Side-chain replacements in a minibinder against flavodoxin

The target is a flavodoxin from Bacteroidota, with the sequence: MDTAIIYATKHGCTEKCSQTLANELPANTQLFNLETSDIINIDNYEVIILGGSIHAGMVNKTLKKYIEKNLALLSDKKIGLFLCCMEENDKAIEQFNNAFPEKLRNRATAKGFFGGEFNFEKMNFIEKAIIKKIAHIEDSMSKINYQNIKTFATEMIK

The starting binder, which is the first template, has the sequence: GVEDMSLEEVMERMRRIDSDLFYFVLQSLLYALREGRPDALDALAEELEENGDDADEEDREFAELMMAAIRYLKRMSSGDAIEILEEYLR

In silico complex, binder last:
């Protein structure tokens, strides 16, 4: 069963989560970073996993545009959807619902929240200012939920 | 100077310097405004002005443009600012 993980990342958290997820899936799972990858031939894969991160309440614009452009092709696939975000509970669900179209959400085999991280050492002063003043996060932190990644992988394999 | 630039010129210059950072900034401002926190924009501008002594010239230019954009958006209602930001983010 050919699987592709298609993700968008700015500072590497979603990439780290995608790599971790791939380690829990069949060894032939392919990873595609939308920021750097060439054209992805969706027809080559039976299973498509889409992942992004939340920045200031919104999912990666690159991921959102990719889904909109390819919605018809994606609708014929076995779909997994995941989000890297710091919010929990109702806010996380709201962000997920805003990130992925209802057509995919309603038929997804797995939906997951993988947590997130901020690494200030990888940010310029502008990015740090935004995180501190808009998101109210004063220090680097990691809340990646590795158990949720494993659970998601188990659901996708079934 | 930056004081002579329209909001549209400020936005386009920011996008040309660093497109990814530009969209992150706009998303951030929109998020704060949608949460009913327009004062967060002021706090952000103050943080930018007070920090960046060690930043390179390009980052300082971007920050100046960002502060100018915030000043424009603060001169209008939050509703008007939201509409403008949404248009750029479409």
């Amino acid at each position: 069963m050919d699987t592709a993980i298609i993700y968008a990342t700015k500072h590497g958290c979603t990439e780290k989560c995608s790599q971790t997820l791939a380690n829990e899936l069949p060894a032939n799972t392919q990873l595609f970073n939308l920021e750097t990858s060439d054209i992805i031939n969706i027809d080559n894969y039976e299973v498509i996993i889409l992942g992004g991160s939340i920045h200031a309440g919104m999912v990666n614009k690159t991921l959102k545009k990719y889904i909109e452009k390819n919605l018809a092709l994606l609708s014929d696939k076995k779909i997994g959807l995941f989000l890297c975000c710091m919010e929990e509970n109702d806010k996380a669900i709201e962000q997920f619902n805003n990130a992925f179209p209802e057509k995919l959400r309603n038929r997804a085999t797995a939906k997951g929240f993988f947590g997130g991280e901020f690494n200030f050492e990888k940010m310029n002063f502008i990015e740090k200012a935004i995180i501190k003043k808009i998101a109210h996060i004063e220090d680097s932190m990691s809340k990646i939920n590795y158990q949720n990644i494993k659970t998601f992988a188990t659901e996708m394999i079934k | 100077g930056v004081e002579d630039m329209s909001l549209e010129e400020v936005m386009e210059r920011m996008r040309r310097i660093d497109s990814d950072l530009f969209y992150f900034v706009l998303q951030s401002l929109l998020y704060a405004l949608r949460e009913g926190r327009p004062d967060a924009l002021d706090a952000l501008a103050e943080e930018l002005e007070e920090n960046g002594d060690d930043a390179d010239e390009e980052d300082r230019e971007f920050a100046e443009l960002m502060m100018a954009a915030i000043r424009y958006l603060k001169r209008m209602s939050s509703g008007d600012a939201i509409e403008i930001l949404e248009e750029y983010l479409r």

All structures and binding changes here are a computational model's predictions, not measurements.

The first variant carries the binder replacements M11->F, L21->M, E47->D and M66->A, and predicted binding is essentially unchanged. Position 11 makes no lasting target contact with either side chain. In helix 2, M21 lies against the target's I126 and E127, as leucine does. In helix 3, the shorter D47 still touches target A129 and K133 but gives up the salt bridge to K133, while A66 in helix 4 no longer reaches target I126 and I130. These losses may be minor or offset by a new contact between binder A43 and target K133. The template stays.

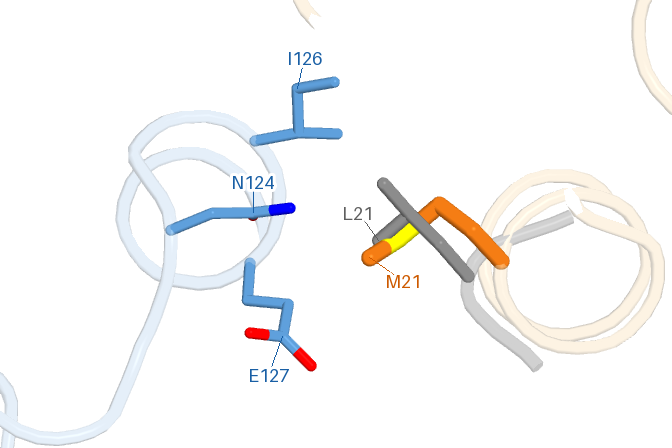
Binder L21->M beside target N124, I126 and E127, with the old side chain in gray, the new one in orange and target residues in blue. Dashes in these pictures mark polar contacts in a single prediction; a bond that most other predictions lack is treated as absent in the text.

Combining E47->D and M66->A with G52->I and R90->A also has a neutral predicted effect. The same salt bridge and methionine contacts disappear. In the binder's loops, I52 only grazes target F125, as glycine does, and A90 brushes target K61. Binder V25, A43 and N51 pick up contacts that may compensate, and the template is again kept.

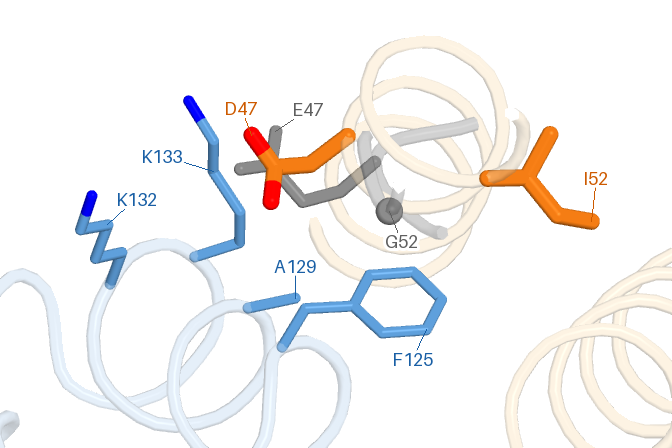
Binder E47->D and G52->I with target F125, A129, K132 and K133.

The replacements L21->Q, F24->W, Y31->F and A40->W bring a large predicted gain. In helix 2, F24 touches target H55, E127 and I130; the larger tryptophan keeps these, extends to K10, H11 and I131, and makes a backbone hydrogen bond with H55. Q21 adds a hydrogen bond to target N124, and F31 lies against target A56 and I134 where tyrosine meets A56 and G57. In helix 3, W40 rests on target I134 and H136 and hydrogen-bonds to the latter. Binder S28 also trades its contact with target I134 for one with I130 and a hydrogen bond to H55. The broad reach of W24 is a plausible source of the gain, though the replacements cannot be credited separately. This variant becomes the template.

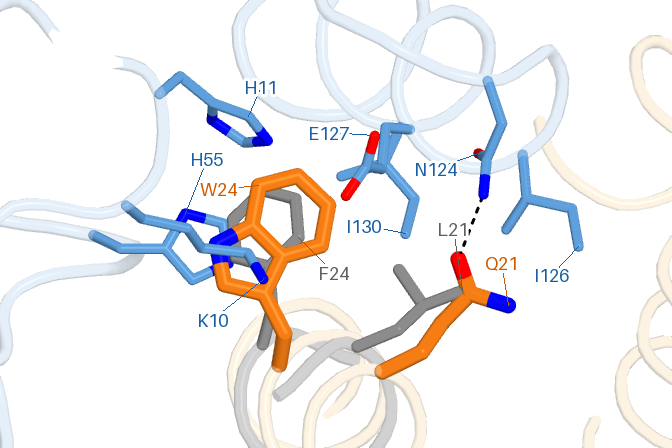
Binder F24->W and L21->Q among target K10, H11, H55, N124, I126, E127 and I130.

With A32->L and D59->V, the binder is more likely to bind, by the model. Leucine in helix 2 reaches target I134, which alanine only skims. In helix 4, D59 touches just target F125, whereas valine meets N124, F125 and I126. Exchanging a carboxylate for a nonpolar group probably suits this patch, since burying a charge costs it its surrounding water. Binder Q21 switches its hydrogen bond from target N124 to E127, and W24 loses its backbone bond. Both replacements enter the template.

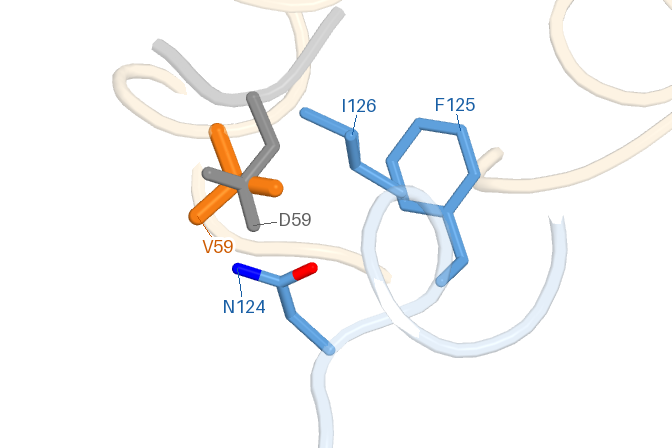
Binder D59->V next to target N124, F125 and I126.

The pair L32->Q and A63->R is predicted to impair binding severely. Q32 still touches target I134, and R63 in helix 4 still touches target F125 and I126, but both now bring polar groups to hydrophobic side chains. Binder A55 loses target F125 and V59 loses target N124, suggesting that the long arginine pushes this region away. A restored salt bridge from binder E47 to target K133 does not make up the difference, and the variant is dropped.

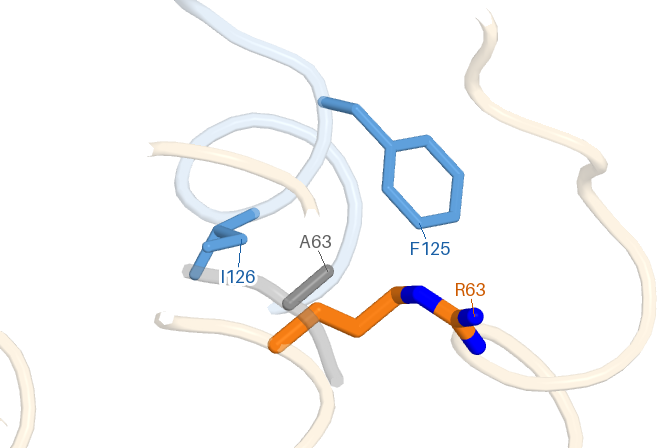
Binder A63->R against target F125 and I126.

A large predicted loss follows from S28->I and F62->R. In the template, S28 hydrogen-bonds to target H55 and sits against I130, while F62 in helix 4 rests on target I126. The model cannot place this variant on the target reliably, so its contacts are unknown. Isoleucine lacks the hydroxyl and arginine puts a charge at a nonpolar contact; either could be responsible. Neither is kept.

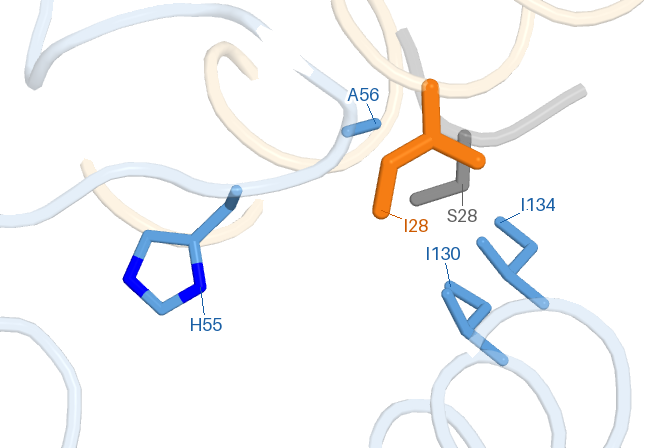
Binder S28->I with target H55, A56, I130 and I134.

For Y23->E together with W40->A, the predicted effect is positive. Y23 in helix 2 has no persistent contact in the template, whereas glutamate forms a salt bridge with target K61. Returning position 40 to alanine removes its contact with target H136, but the binder's loop residue R37 now hydrogen-bonds to H136 and to the backbone of target K133. Binder Q21 gains a hydrogen bond to target K10 as well. The new charge pair probably helps, and W40 appears dispensable. This variant is the new template.

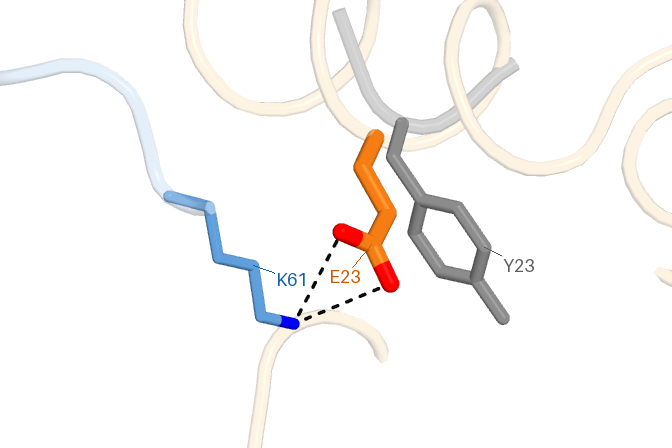
Binder Y23->E beside target K61.

The set W24->F, V25->I, F31->Y and V59->E is computed to be unfavorable. The smaller ring at 24 no longer reaches target H11, and binder Q21 loses its hydrogen bonds to target K10 and E127. I25 adds target I126 to its contact with I130, and Y31 has the same neighbors as phenylalanine. E59 hydrogen-bonds to the backbone of target F125 but returns a charge to a largely nonpolar patch. The losses seem to outweigh the additions, and the template stands.

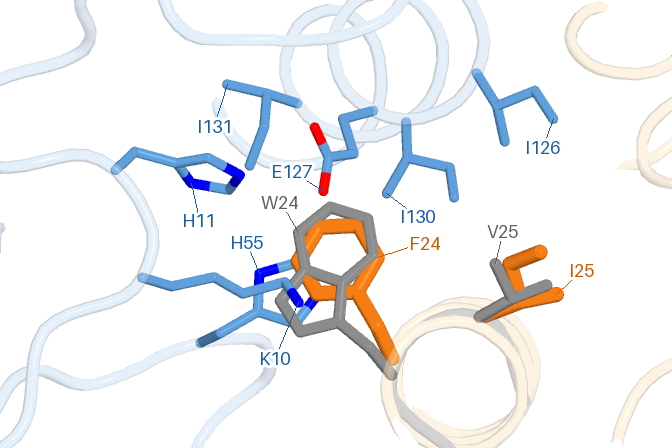
Binder W24->F and V25->I among target K10, H11, H55, I126, E127, I130 and I131.

Introducing Q21->E and L44->V leaves the binder about as likely to bind, by the model. Neutral glutamine can hydrogen-bond to both target K10 and E127. Glutamate makes a salt bridge with the lysine but sits close to the like charge of E127, so attraction and repulsion may cancel. In helix 3, V44 keeps leucine's contacts with target A129 and I130 and also touches K133. The template retains Q21 and L44.

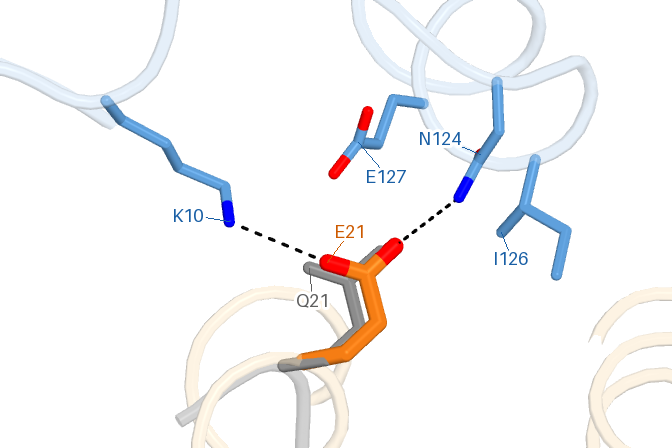
Binder Q21->E near target K10, N124, I126 and E127.

The variant with S28->Q and F31->Y shows a large predicted loss. Q28 still touches target I130 but lacks serine's hydrogen bond to H55, although binder W24 gains one to that histidine. Y31 keeps the contacts with target A56 and I134. Position 28 is the likelier cause: glutamine is polar, but may be too long for the space where serine fits. The variant is set aside.

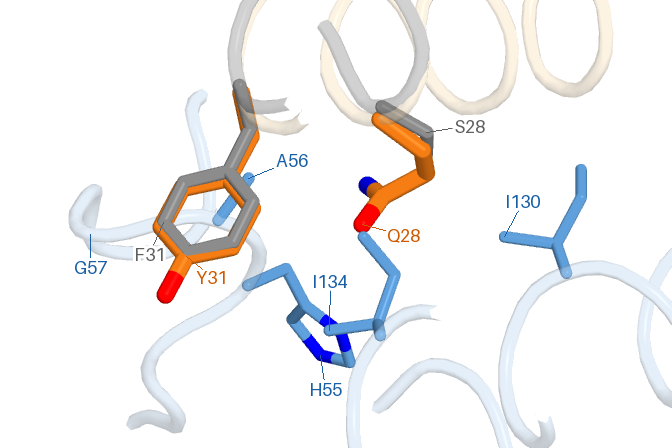
Binder S28->Q and F31->Y with target H55, A56, G57, I130 and I134.

Placing aromatic rings in helix 2 with S28->Y and L32->W is computed to be strongly unfavorable. Y28 touches target H55, A56, I130 and I134, and hydrogen-bonds to the backbone of A56 instead of to H55. W32 lies on target I130, K133 and I134, while L32 by now only brushes the last two. Elsewhere, binder Q21 loses its bond to target K10, V25 its contact with I130, and R37 its bond to the K133 backbone. The rings may wedge the helix out of position, so that added local contact disrupts the wider fit. The template is unchanged.

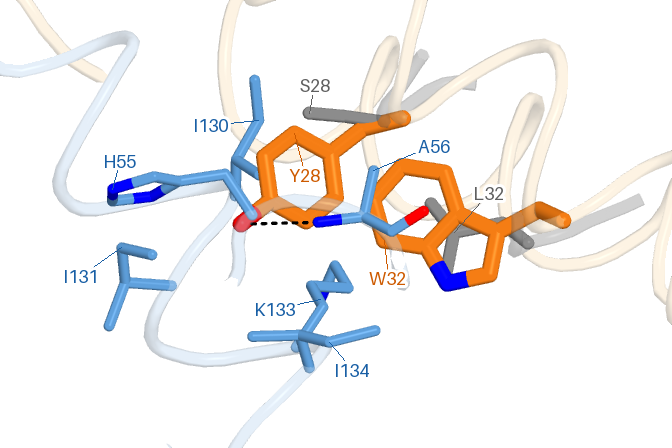
Binder S28->Y and L32->W among target H55, A56, I130, I131, K133 and I134.

The predicted effect of Q27->P and F31->W is negative. P27 touches target M58, which glutamine only skims, but proline cannot donate a backbone hydrogen bond and may distort helix 2. W31 finds no partners beyond target A56 and I134. Binder R37 loses its hydrogen bonds, and Q21 exchanges target K10 for N124, consistent with a shifted helix. Neither replacement is carried forward.

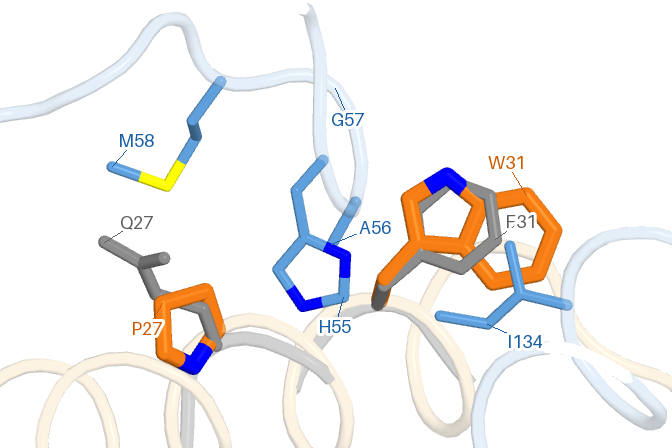
Binder F31->W and Q27->P with target H55, A56, G57, M58 and I134.

Replacing Q27->D and R37->H makes no appreciable difference to predicted binding. D27 touches target M58 and forms a salt bridge with K61, while the shorter H37 loses arginine's hydrogen bonds to target K133 and H136. A gain at one site may balance a loss at the other, or both may matter little. The template remains.

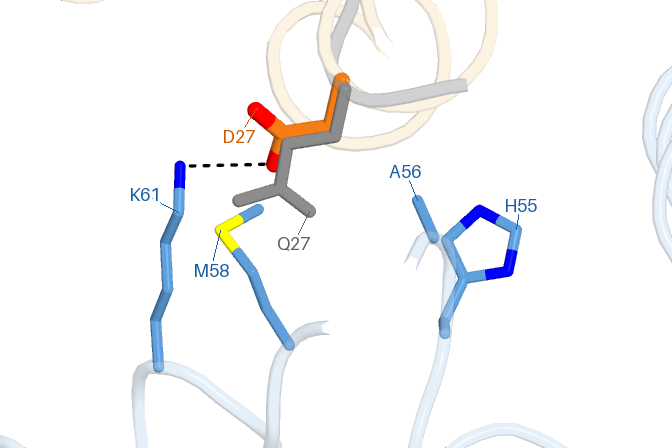
Binder Q27->D near target H55, A56, M58 and K61.

With F31->G and A63->I, the binder is less likely to bind, by the model. Glycine gives up the ring's contact with target I134, scarcely reaches A56, and tends to weaken a helix. I63 meets target F125 and I126 as alanine does, but binder A55 again loses F125 and V59 loses N124. The same happens with R63, which suggests that bulk at this position is a problem whatever its charge. The variant is discarded.

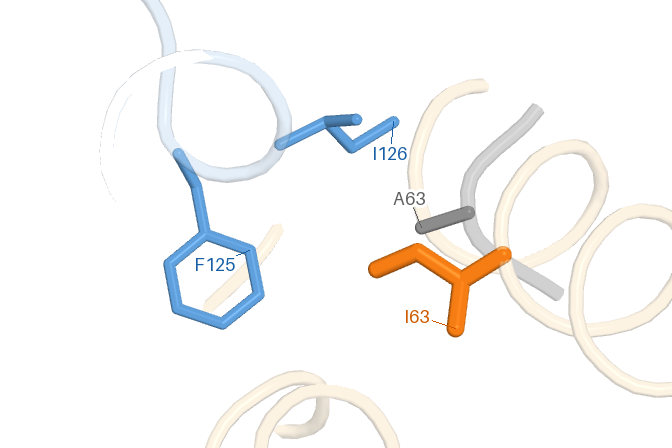
Binder A63->I against target F125 and I126.

Together, W24->F, F31->Y, N51->E and G52->I are predicted to impair binding. This time F24 keeps target H11 but loses K10, and binder Q21 also loses its bond to K10. Y31 again adds no contact. The loop residues E51 and I52 settle against target F125, which their predecessors only graze, without rescuing the variant. The smaller ring at 24 is a plausible cause, though both losing variants that restore it also carry Y31. The template holds.

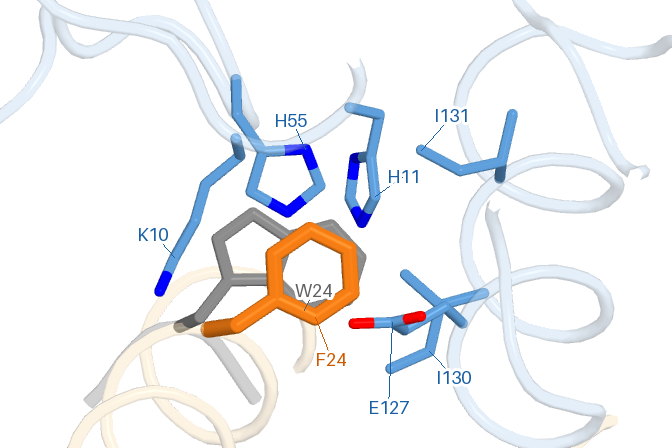
Binder W24->F among target K10, H11, H55, E127, I130 and I131.

The helix 3 replacements E47->R and L48->A give a predicted loss. In the template, E47 forms a salt bridge with target K132. Arginine pairs with target E138 instead, but brings a positive charge close to K132. A48 keeps target F125 and loses I126, and binder M66 loses target I130. Charge repulsion and thinner hydrophobic cover could both contribute, and neither replacement is adopted.

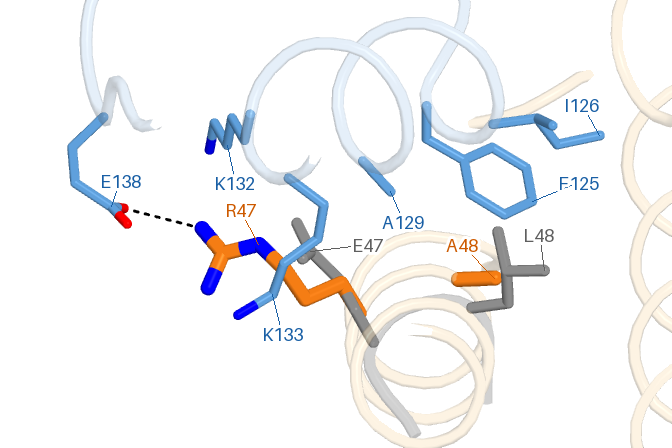
Binder E47->R and L48->A with target F125, I126, A129, K132, K133 and E138.

The best design is therefore the template that carries L21->Q, Y23->E, F24->W, Y31->F, A32->L and D59->V. It shows a large predicted gain over the start and has a confidently modelled interface. Its sequence is: GVEDMSLEEVMERMRRIDSDQFEWVLQSLLFLLREGRPDALDALAEELEENGDDADEEVREFAELMMAAIRYLKRMSSGDAIEILEEYLR

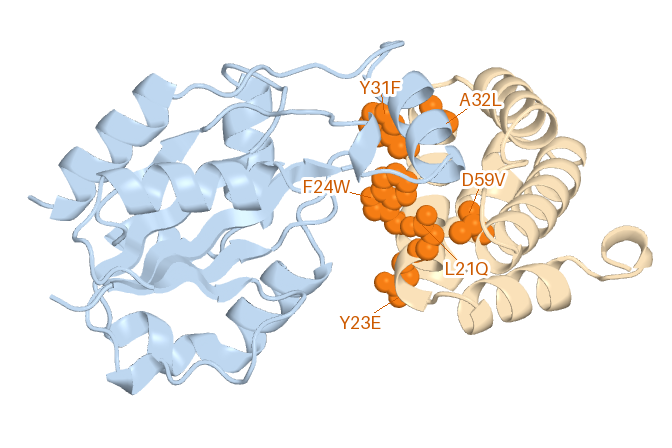
The final complex, with the target in pale blue, the binder in pale orange and side chains that differ from the start as orange spheres.

The predictions favor a binder that covers the target's hydrophobic F125, I126, I130 and I134 and reaches across to H55 and A56. Binder helix 2 carries much of this, with tryptophan at 24 spanning from target K10 and H11 to I131, a small serine at 28 hydrogen-bonding to H55, and phenylalanine at 31 against A56 and I134. Nonpolar residues at binder positions 44, 48, 59 and 62, with a small alanine at 63, complete the cover. Around it, the model favors matched polar groups: glutamine at 21 for target K10 and E127, glutamate at 23 for K61, and an acidic residue at 47 near K132 and K133.

Because every variant combines replacements, these preferences are inferences. The predictions argue against larger side chains at binder positions 28 and 63, charges facing target F125 and I126, proline or glycine in helix 2, and shrinking W24 or L48. They favor side chains that add contact while leaving their neighbors' interactions intact.